Engineer: The target is a bacterial CsbD family protein: MNSDTVAGNWKQFVGKAREKWGKLTDSDWETMAGKKDQVVGKIQERYGITREEAQKQYDEFDHTSREADATSASPSKL

The starting design is an 83-residue minibinder: SYSLEEVADIFGYLIYLASPEPGNDEAHRAVVEYTRALRRGASPAEIRRIGRRVLRLFRRHPSVRRFLRRNPALLRAVRAALA

In silico complex, binder last:
Amino acid sequence: MNSDTVAGNWKQFVGKAREKWGKLTDSDWETMAGKKDQVVGKIQERYGITREEAQKQYDEFDHTSREADATSASPSKL
Amino acid sequence: SYSLEEVADIFGYLIYLASPEPGNDEAHRAVVEYTRALRRGASPAEIRRIGRRVLRLFRRHPSVRRFLRRNPALLRAVRAALA
């Protein structure tokens, strides 16, 4: 098992999220960590969209990231 | 073993796993405390102490416990970094 893969995959997940939601700051990510409801809430806040819309964007991103991870790395646990 | 910064990334993922489970606020706050201590340049001993508390709190979360049981080398490396 490759323990560096977990940290690296998480860094990639966050990196892609920063690219998609450029209004989220480094401080935002520090405060949210991996907590999904916090991420959705911050997207809602920074973009001025409904919670329902922010949740939809996040869910699509999360699903897409898990599929990409499965094809580009060993079966890891995202 | 991991650097203390790599442990922060692992903790972020563990919060992601625990996110749908109830009672994760304490673990979340502890992870934020860990990351903030890193950024402000707290002593390694303080950072490790916070990290050990984070691991203790994560034992309350079935998804995290299951993940760590399936990844014993990762758990050993994290514990070694926080020793």
């Amino acid at each position: 098992m490759n323990s560096d893969t977990v940290a690296g995959n998480w860094k990639q997940f966050v990196g892609k999220a920063r690219e998609k939601w450029g209004k989220l700051t480094d401080s935002d990510w520090e405060t949210m960590a991996g907590k999904k409801d916090q991420v959705v809430g911050k997207i809602q806040e920074r973009y001025g969209i409904t919670r329902e819309e922010a949740q939809k964007q996040y869910d699509e991103f999360d699903h897409t990231s898990r599929e990409a991870d499965a094809t580009s790395a060993s079966p890891s646990k995202l | 073993s991991y650097s203390l910064e790599e442990v922060a990334d692992i903790f972020g993922y563990l919060i992601y796993l625990a996110s749908p489970e109830p009672g994760n606020d304490e673990a979340h706050r502890a992870v934020v405390e860990y990351t903030r201590a890193l950024r402000r340049g707290a002593s390694p001993a303080e950072i490790r102490r916070i990290g050990r508390r984070v691991l203790r709190l994560f034992r309350r979360h079935p998804s995290v416990r299951r993940f760590l049981r399936r990844n014993p080398a990762l758990l050993r490396a994290v514990r070694a970094a926080l020793a």

Where do they meet?

Analyst: Every structure and binding outcome here is a computer prediction, not a measurement. Binder helix 1 lies against target Val6, Ala7 and Trp10 and reaches Gly34, Lys35, Lys36 and Asp62. Binder helix 2 runs past target Glu30, Thr31, Met32 and Lys35. Binder Tyr2, Phe67 and Leu74 cover target Ser3 and Val6. Each swap is made on the template, meaning the best design so far.

Engineer: What does D9P do?

Analyst: Predicted affinity is far lower. Binder Asp9, in helix 1, rests on target Ala7, and the proline design has no reliable bound arrangement. Proline lacks a backbone NH and may disturb the helix in this template, though the contacts cannot confirm that.

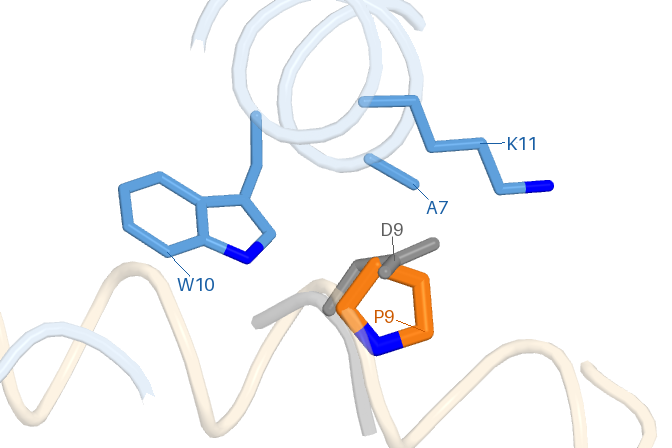
D9P near target Ala7, Trp10 and Lys11, with the old side chain gray, the new one orange and target residues blue. Dashes in these pictures mark polar contacts in a single prediction; only those that persist from model to model count as bonds in the text.

Engineer: And P20D?

Analyst: This design ranks higher and becomes the template. Binder Pro20 sits in a loop and makes no lasting contact with the target, whereas Asp20 forms a salt bridge with target Lys36. The gain probably comes from placing a negative charge beside a lysine that the binder already touches through Tyr16 and Ser19.

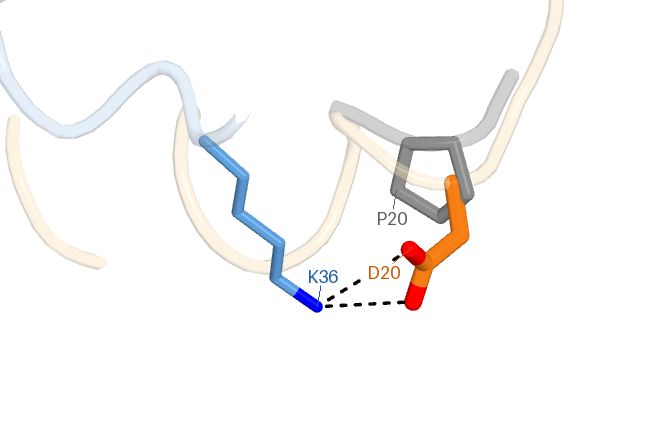
P20D beside target Lys36.

Engineer: How does Y16F fare?

Analyst: It underperforms badly in silico. Binder Tyr16, in helix 1, lies against target Trp10, Lys36 and Asp62 and hydrogen-bonds to that aspartate. With phenylalanine, the binder cannot be placed with confidence. Since only the hydroxyl is removed, its bond to target Asp62 looks important.

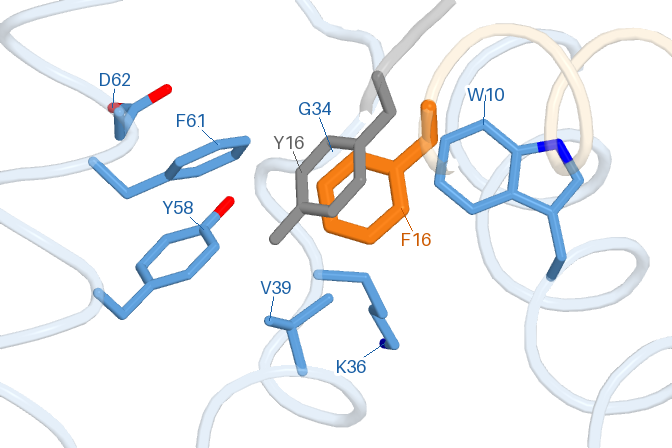
Y16F among target Trp10, Lys36, Tyr58 and Asp62.

Engineer: What about R36Y?

Analyst: The design ranks far lower. Binder Arg36, in helix 2, makes a salt bridge with target Glu30 and a hydrogen bond to target Thr31. Tyrosine keeps no consistent contact, plausibly because a neutral ring cannot replace the charge pairing. Elsewhere, binder Thr35 settles against target Glu30, binder Asp9 leaves target Ala7, and binder Glu6 moves away from the like-charged target Asp4.

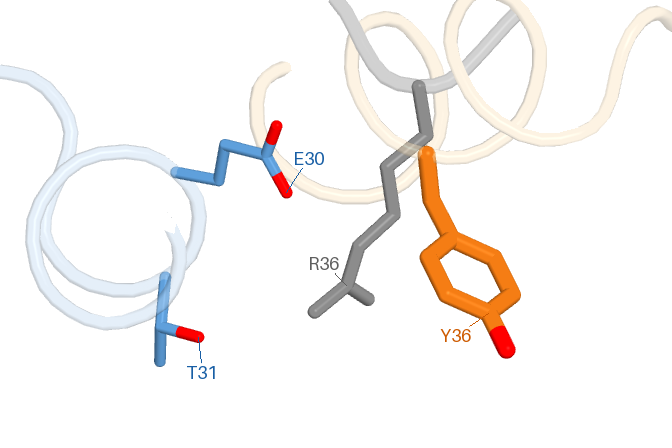
R36Y beside target Glu30 and Thr31.

Engineer: What happens with I15Y?

Analyst: It is predicted to be very damaging. Binder Ile15, in helix 1, fits against the target loop at Gly34 and Lys35, and the tyrosine design finds no convincing fit. Glycine lets a partner come close to the backbone, so a broad, rigid ring may lack room there.

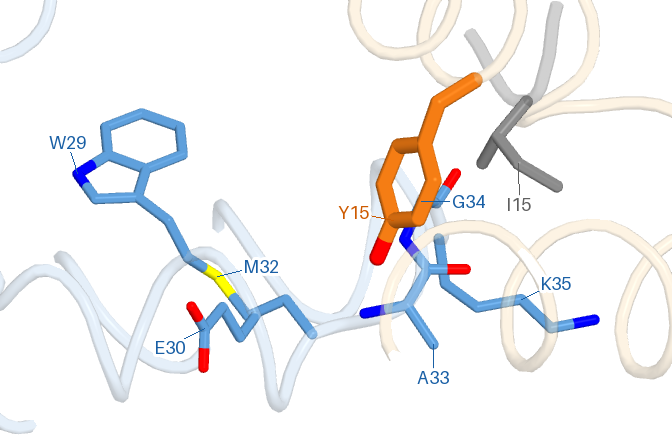
I15Y near target Ala33, Gly34 and Lys35.

Engineer: And N24S?

Analyst: Predicted affinity is much lower. Binder Asn24, in helix 2, hydrogen-bonds to target Lys35, while serine only grazes it. Binder Tyr2 also loses packing and a hydrogen bond with target Ser3, and binder Asp25 approaches the like-charged target Asp37. These changes seem to outweigh new packing of binder Thr35 against target Glu30 and the separation of binder Glu6 from target Asp4.

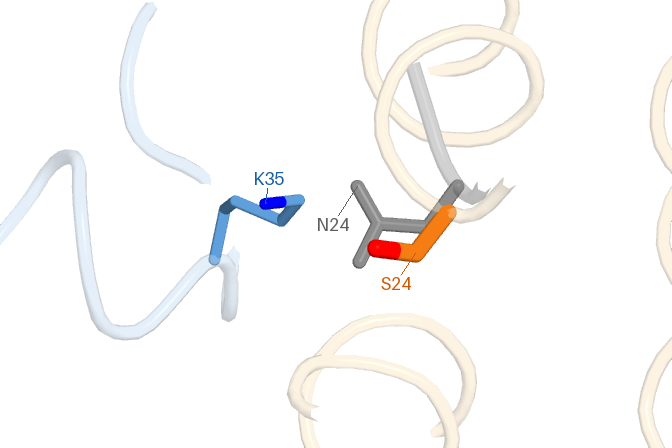
N24S beside target Lys35.

Engineer: How does H28Y compare?

Analyst: It ranks far below the template. Binder His28, in helix 2, hydrogen-bonds to the backbone of target Thr31 and Met32 and leans on target Lys35 and Gln38. No trustworthy complex emerges with tyrosine. Histidine's compact ring has two nitrogens available for hydrogen bonding, a geometry the longer tyrosine probably cannot copy.

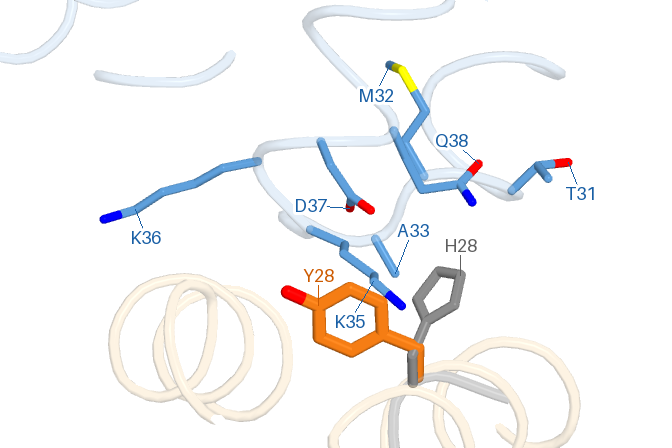
H28Y laid onto the earlier design's pose, near target Thr31, Met32, Lys35 and Gln38.

Engineer: What does Y16I give?

Analyst: Much lower predicted affinity. The binder's position becomes uncertain. Isoleucine offers neither tyrosine's hydrogen bond to target Asp62 nor its flat ring against target Trp10, so hydrophobic character alone appears insufficient.

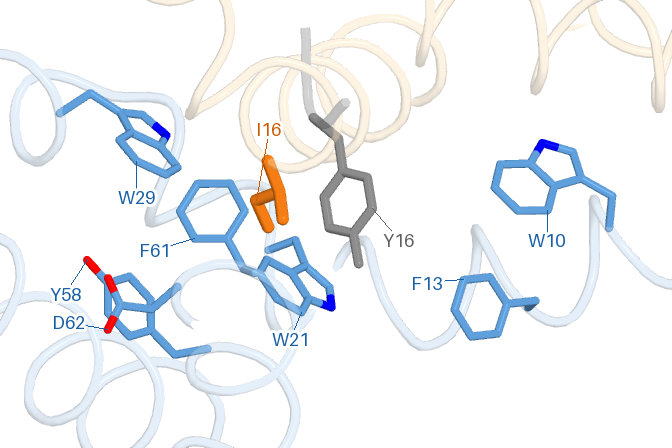
Y16I among target Trp10, Phe13, Tyr58 and Asp62.

Engineer: And T35K?

Analyst: It is predicted to be tolerated, ranking about level, so the template stays. Binder Thr35, in helix 2, only brushes target Glu30. The new lysine lies against that glutamate, as does binder Arg39, but no new salt bridge appears. Binder Arg36 already pairs with it in the template, so another positive charge may have little to add.

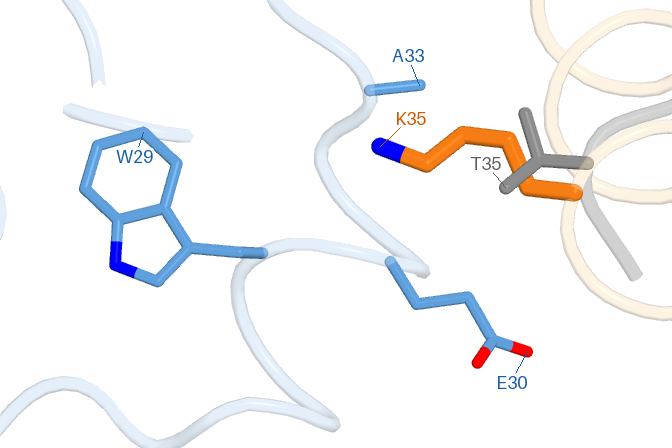
T35K near target Trp29, Glu30 and Ala33.

Engineer: What about Y2L?

Analyst: This design underperforms by a wide margin in silico. Binder Tyr2, in the N-terminal loop, rests against target Ser3 and hydrogen-bonds to both its backbone and side chain. The leucine design has no dependable placement. Leucine's side chain cannot hydrogen-bond, which may loosen this end of the interface.

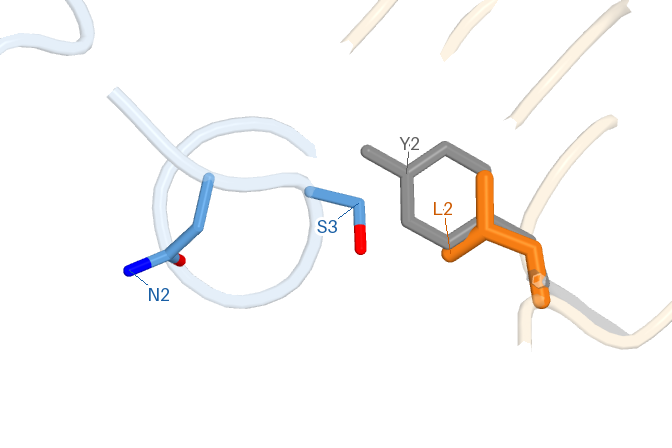
Y2L laid onto the earlier design's pose, beside target Asn2 and Ser3.

Engineer: How does Y16D do?

Analyst: It is predicted to be severely damaging, and the complex is left unresolved. Aspartate removes the ring that meets target Trp10 and Lys36. It would also bring a negative charge toward target Asp62, where tyrosine donates a hydrogen bond.

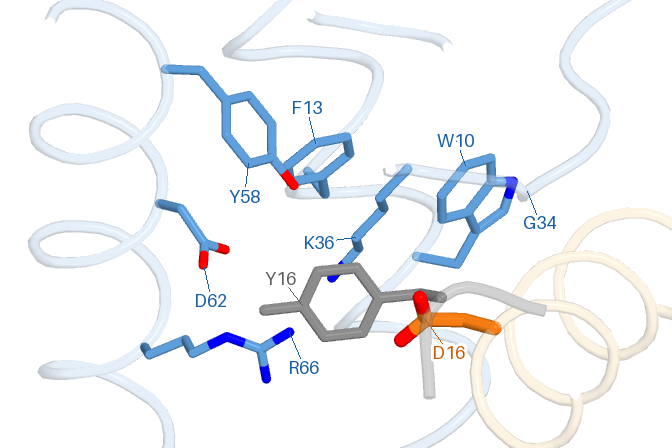
Y16D among target Trp10, Lys36, Asp62 and Arg66.

Engineer: And G12M?

Analyst: The design ranks much lower. Binder Gly12, in helix 1, sits just within reach of target Trp10, Ala33 and Gly34, and methionine yields no credible docking. The absence of a side chain may be what lets the helix approach so closely, so sparse contact need not mean spare room.

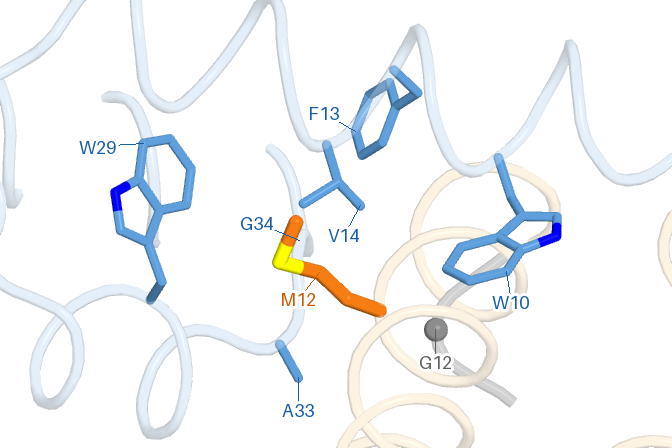
G12M near target Trp10, Ala33 and Gly34.

Engineer: What comes of R36G?

Analyst: Predicted affinity falls steeply, with no well-defined binding mode. Glycine gives up the arginine's salt bridge to target Glu30 and hydrogen bond to target Thr31. Its flexibility may also weaken binder helix 2.

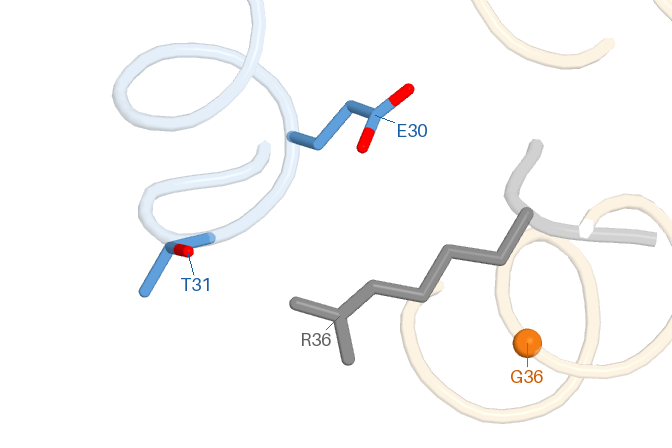
R36G beside target Glu30 and Thr31.

Engineer: What about Y16Q?

Analyst: It heavily underperforms the template in silico and gives no reliable complex. Glutamine can donate a hydrogen bond, but it is shorter than tyrosine and has no ring. The site seems to need both packing against target Trp10 and a donor held within reach of target Asp62.

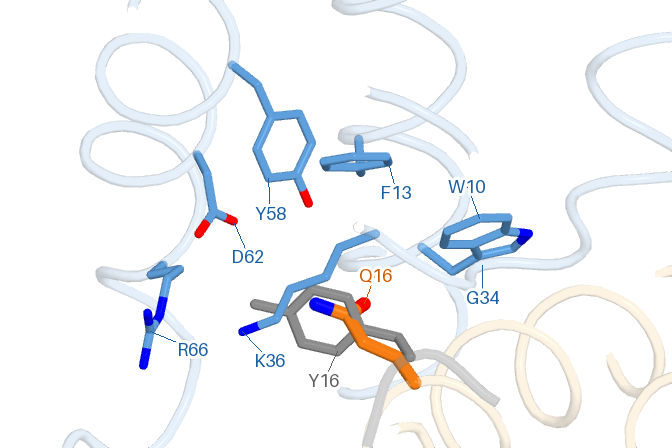
Y16Q among target Trp10, Lys36, Tyr58 and Asp62.

Engineer: And I15M?

Analyst: It is predicted to be advantageous, and this design becomes the template, with P20D retained. Binder Met15 keeps isoleucine's contacts with target Gly34 and Lys35 and adds target Ala33, which binder Val31 now touches too. A flexible, unbranched chain probably follows this loop more closely than branched isoleucine or rigid tyrosine can.

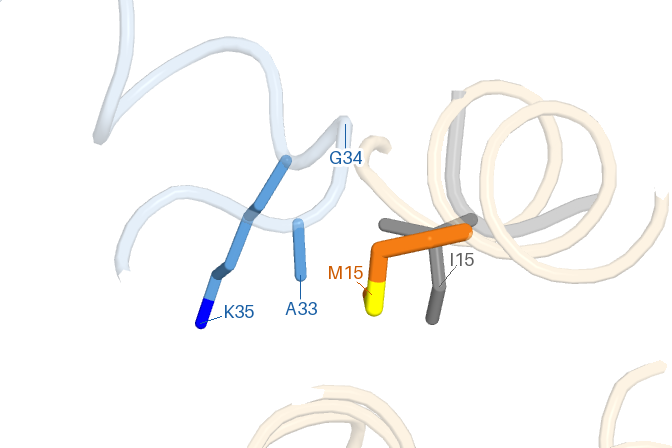
I15M beside target Ala33, Gly34 and Lys35.

Engineer: How does N24T fare?

Analyst: Predicted affinity is about unchanged, and the template keeps Asn24. Threonine preserves the hydrogen bond to target Lys35 that serine loses, which suggests the bond matters more than the residue supplying it. The two swaps are made on different templates, however, so the comparison is imperfect.

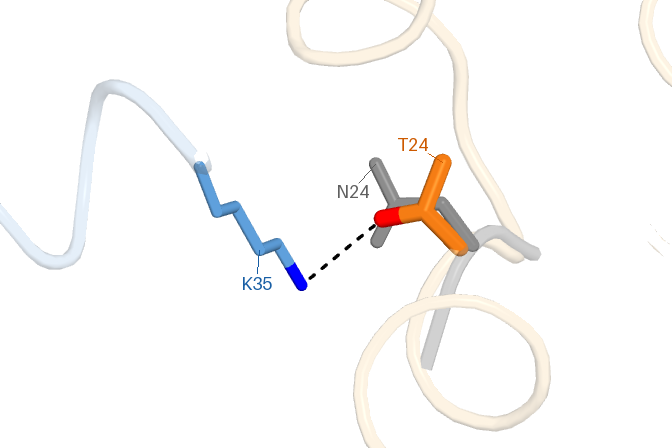
N24T beside target Lys35.

Engineer: What does D9P do on this template?

Analyst: Here it is predicted to be tolerated, ranking about the same, and it is not carried forward. Binder Pro9 keeps aspartate's contact with target Ala7 and adds target Lys11. The same swap ranks far lower on the starting design, so P20D and I15M may together secure the interface enough to absorb it. Neither can be credited alone.

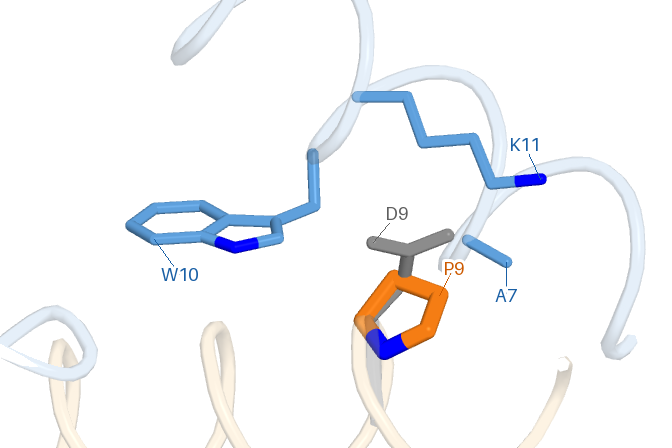
D9P near target Ala7, Trp10 and Lys11.

Engineer: Which design is best overall?

Analyst: The one carrying P20D/I15M, which ranks far higher than the start and has a confidently predicted interface: SYSLEEVADIFGYLMYLASDEPGNDEAHRAVVEYTRALRRGASPAEIRRIGRRVLRLFRRHPSVRRFLRRNPALLRAVRAALA

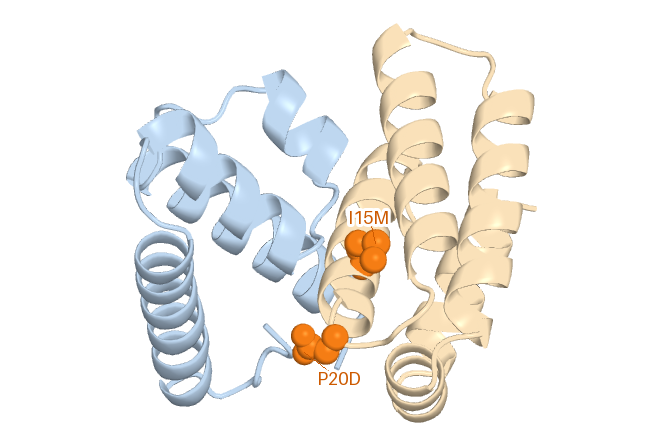
The whole final complex, with the target pale blue, the binder pale orange and the P20D/I15M side chains as orange spheres.

Engineer: What does this target want from a binder?

Analyst: The predictions favor close packing along target Ala33 to Lys36, with polar partners for the lysines. On the binder, that means a flexible methionine at 15, an aspartate at 20 for target Lys36, and asparagine or threonine at 24 to hydrogen-bond with target Lys35, alongside the salt bridge from binder Asp25. They also favor keeping binder Tyr16 for target Trp10 and Asp62, binder His28 for the backbone of target Thr31 and Met32, binder Arg36 for target Glu30, and binder Tyr2 for target Ser3.

In the binder, they argue against bulk at 12, a tyrosine ring at 15 or 28, serine at 24, leucine at 2, and losing the charge at 36 or any part of the ring and hydroxyl pairing at 16. Lysine at 35 brings no clear predicted gain, and proline at 9 is tolerated only in the improved template.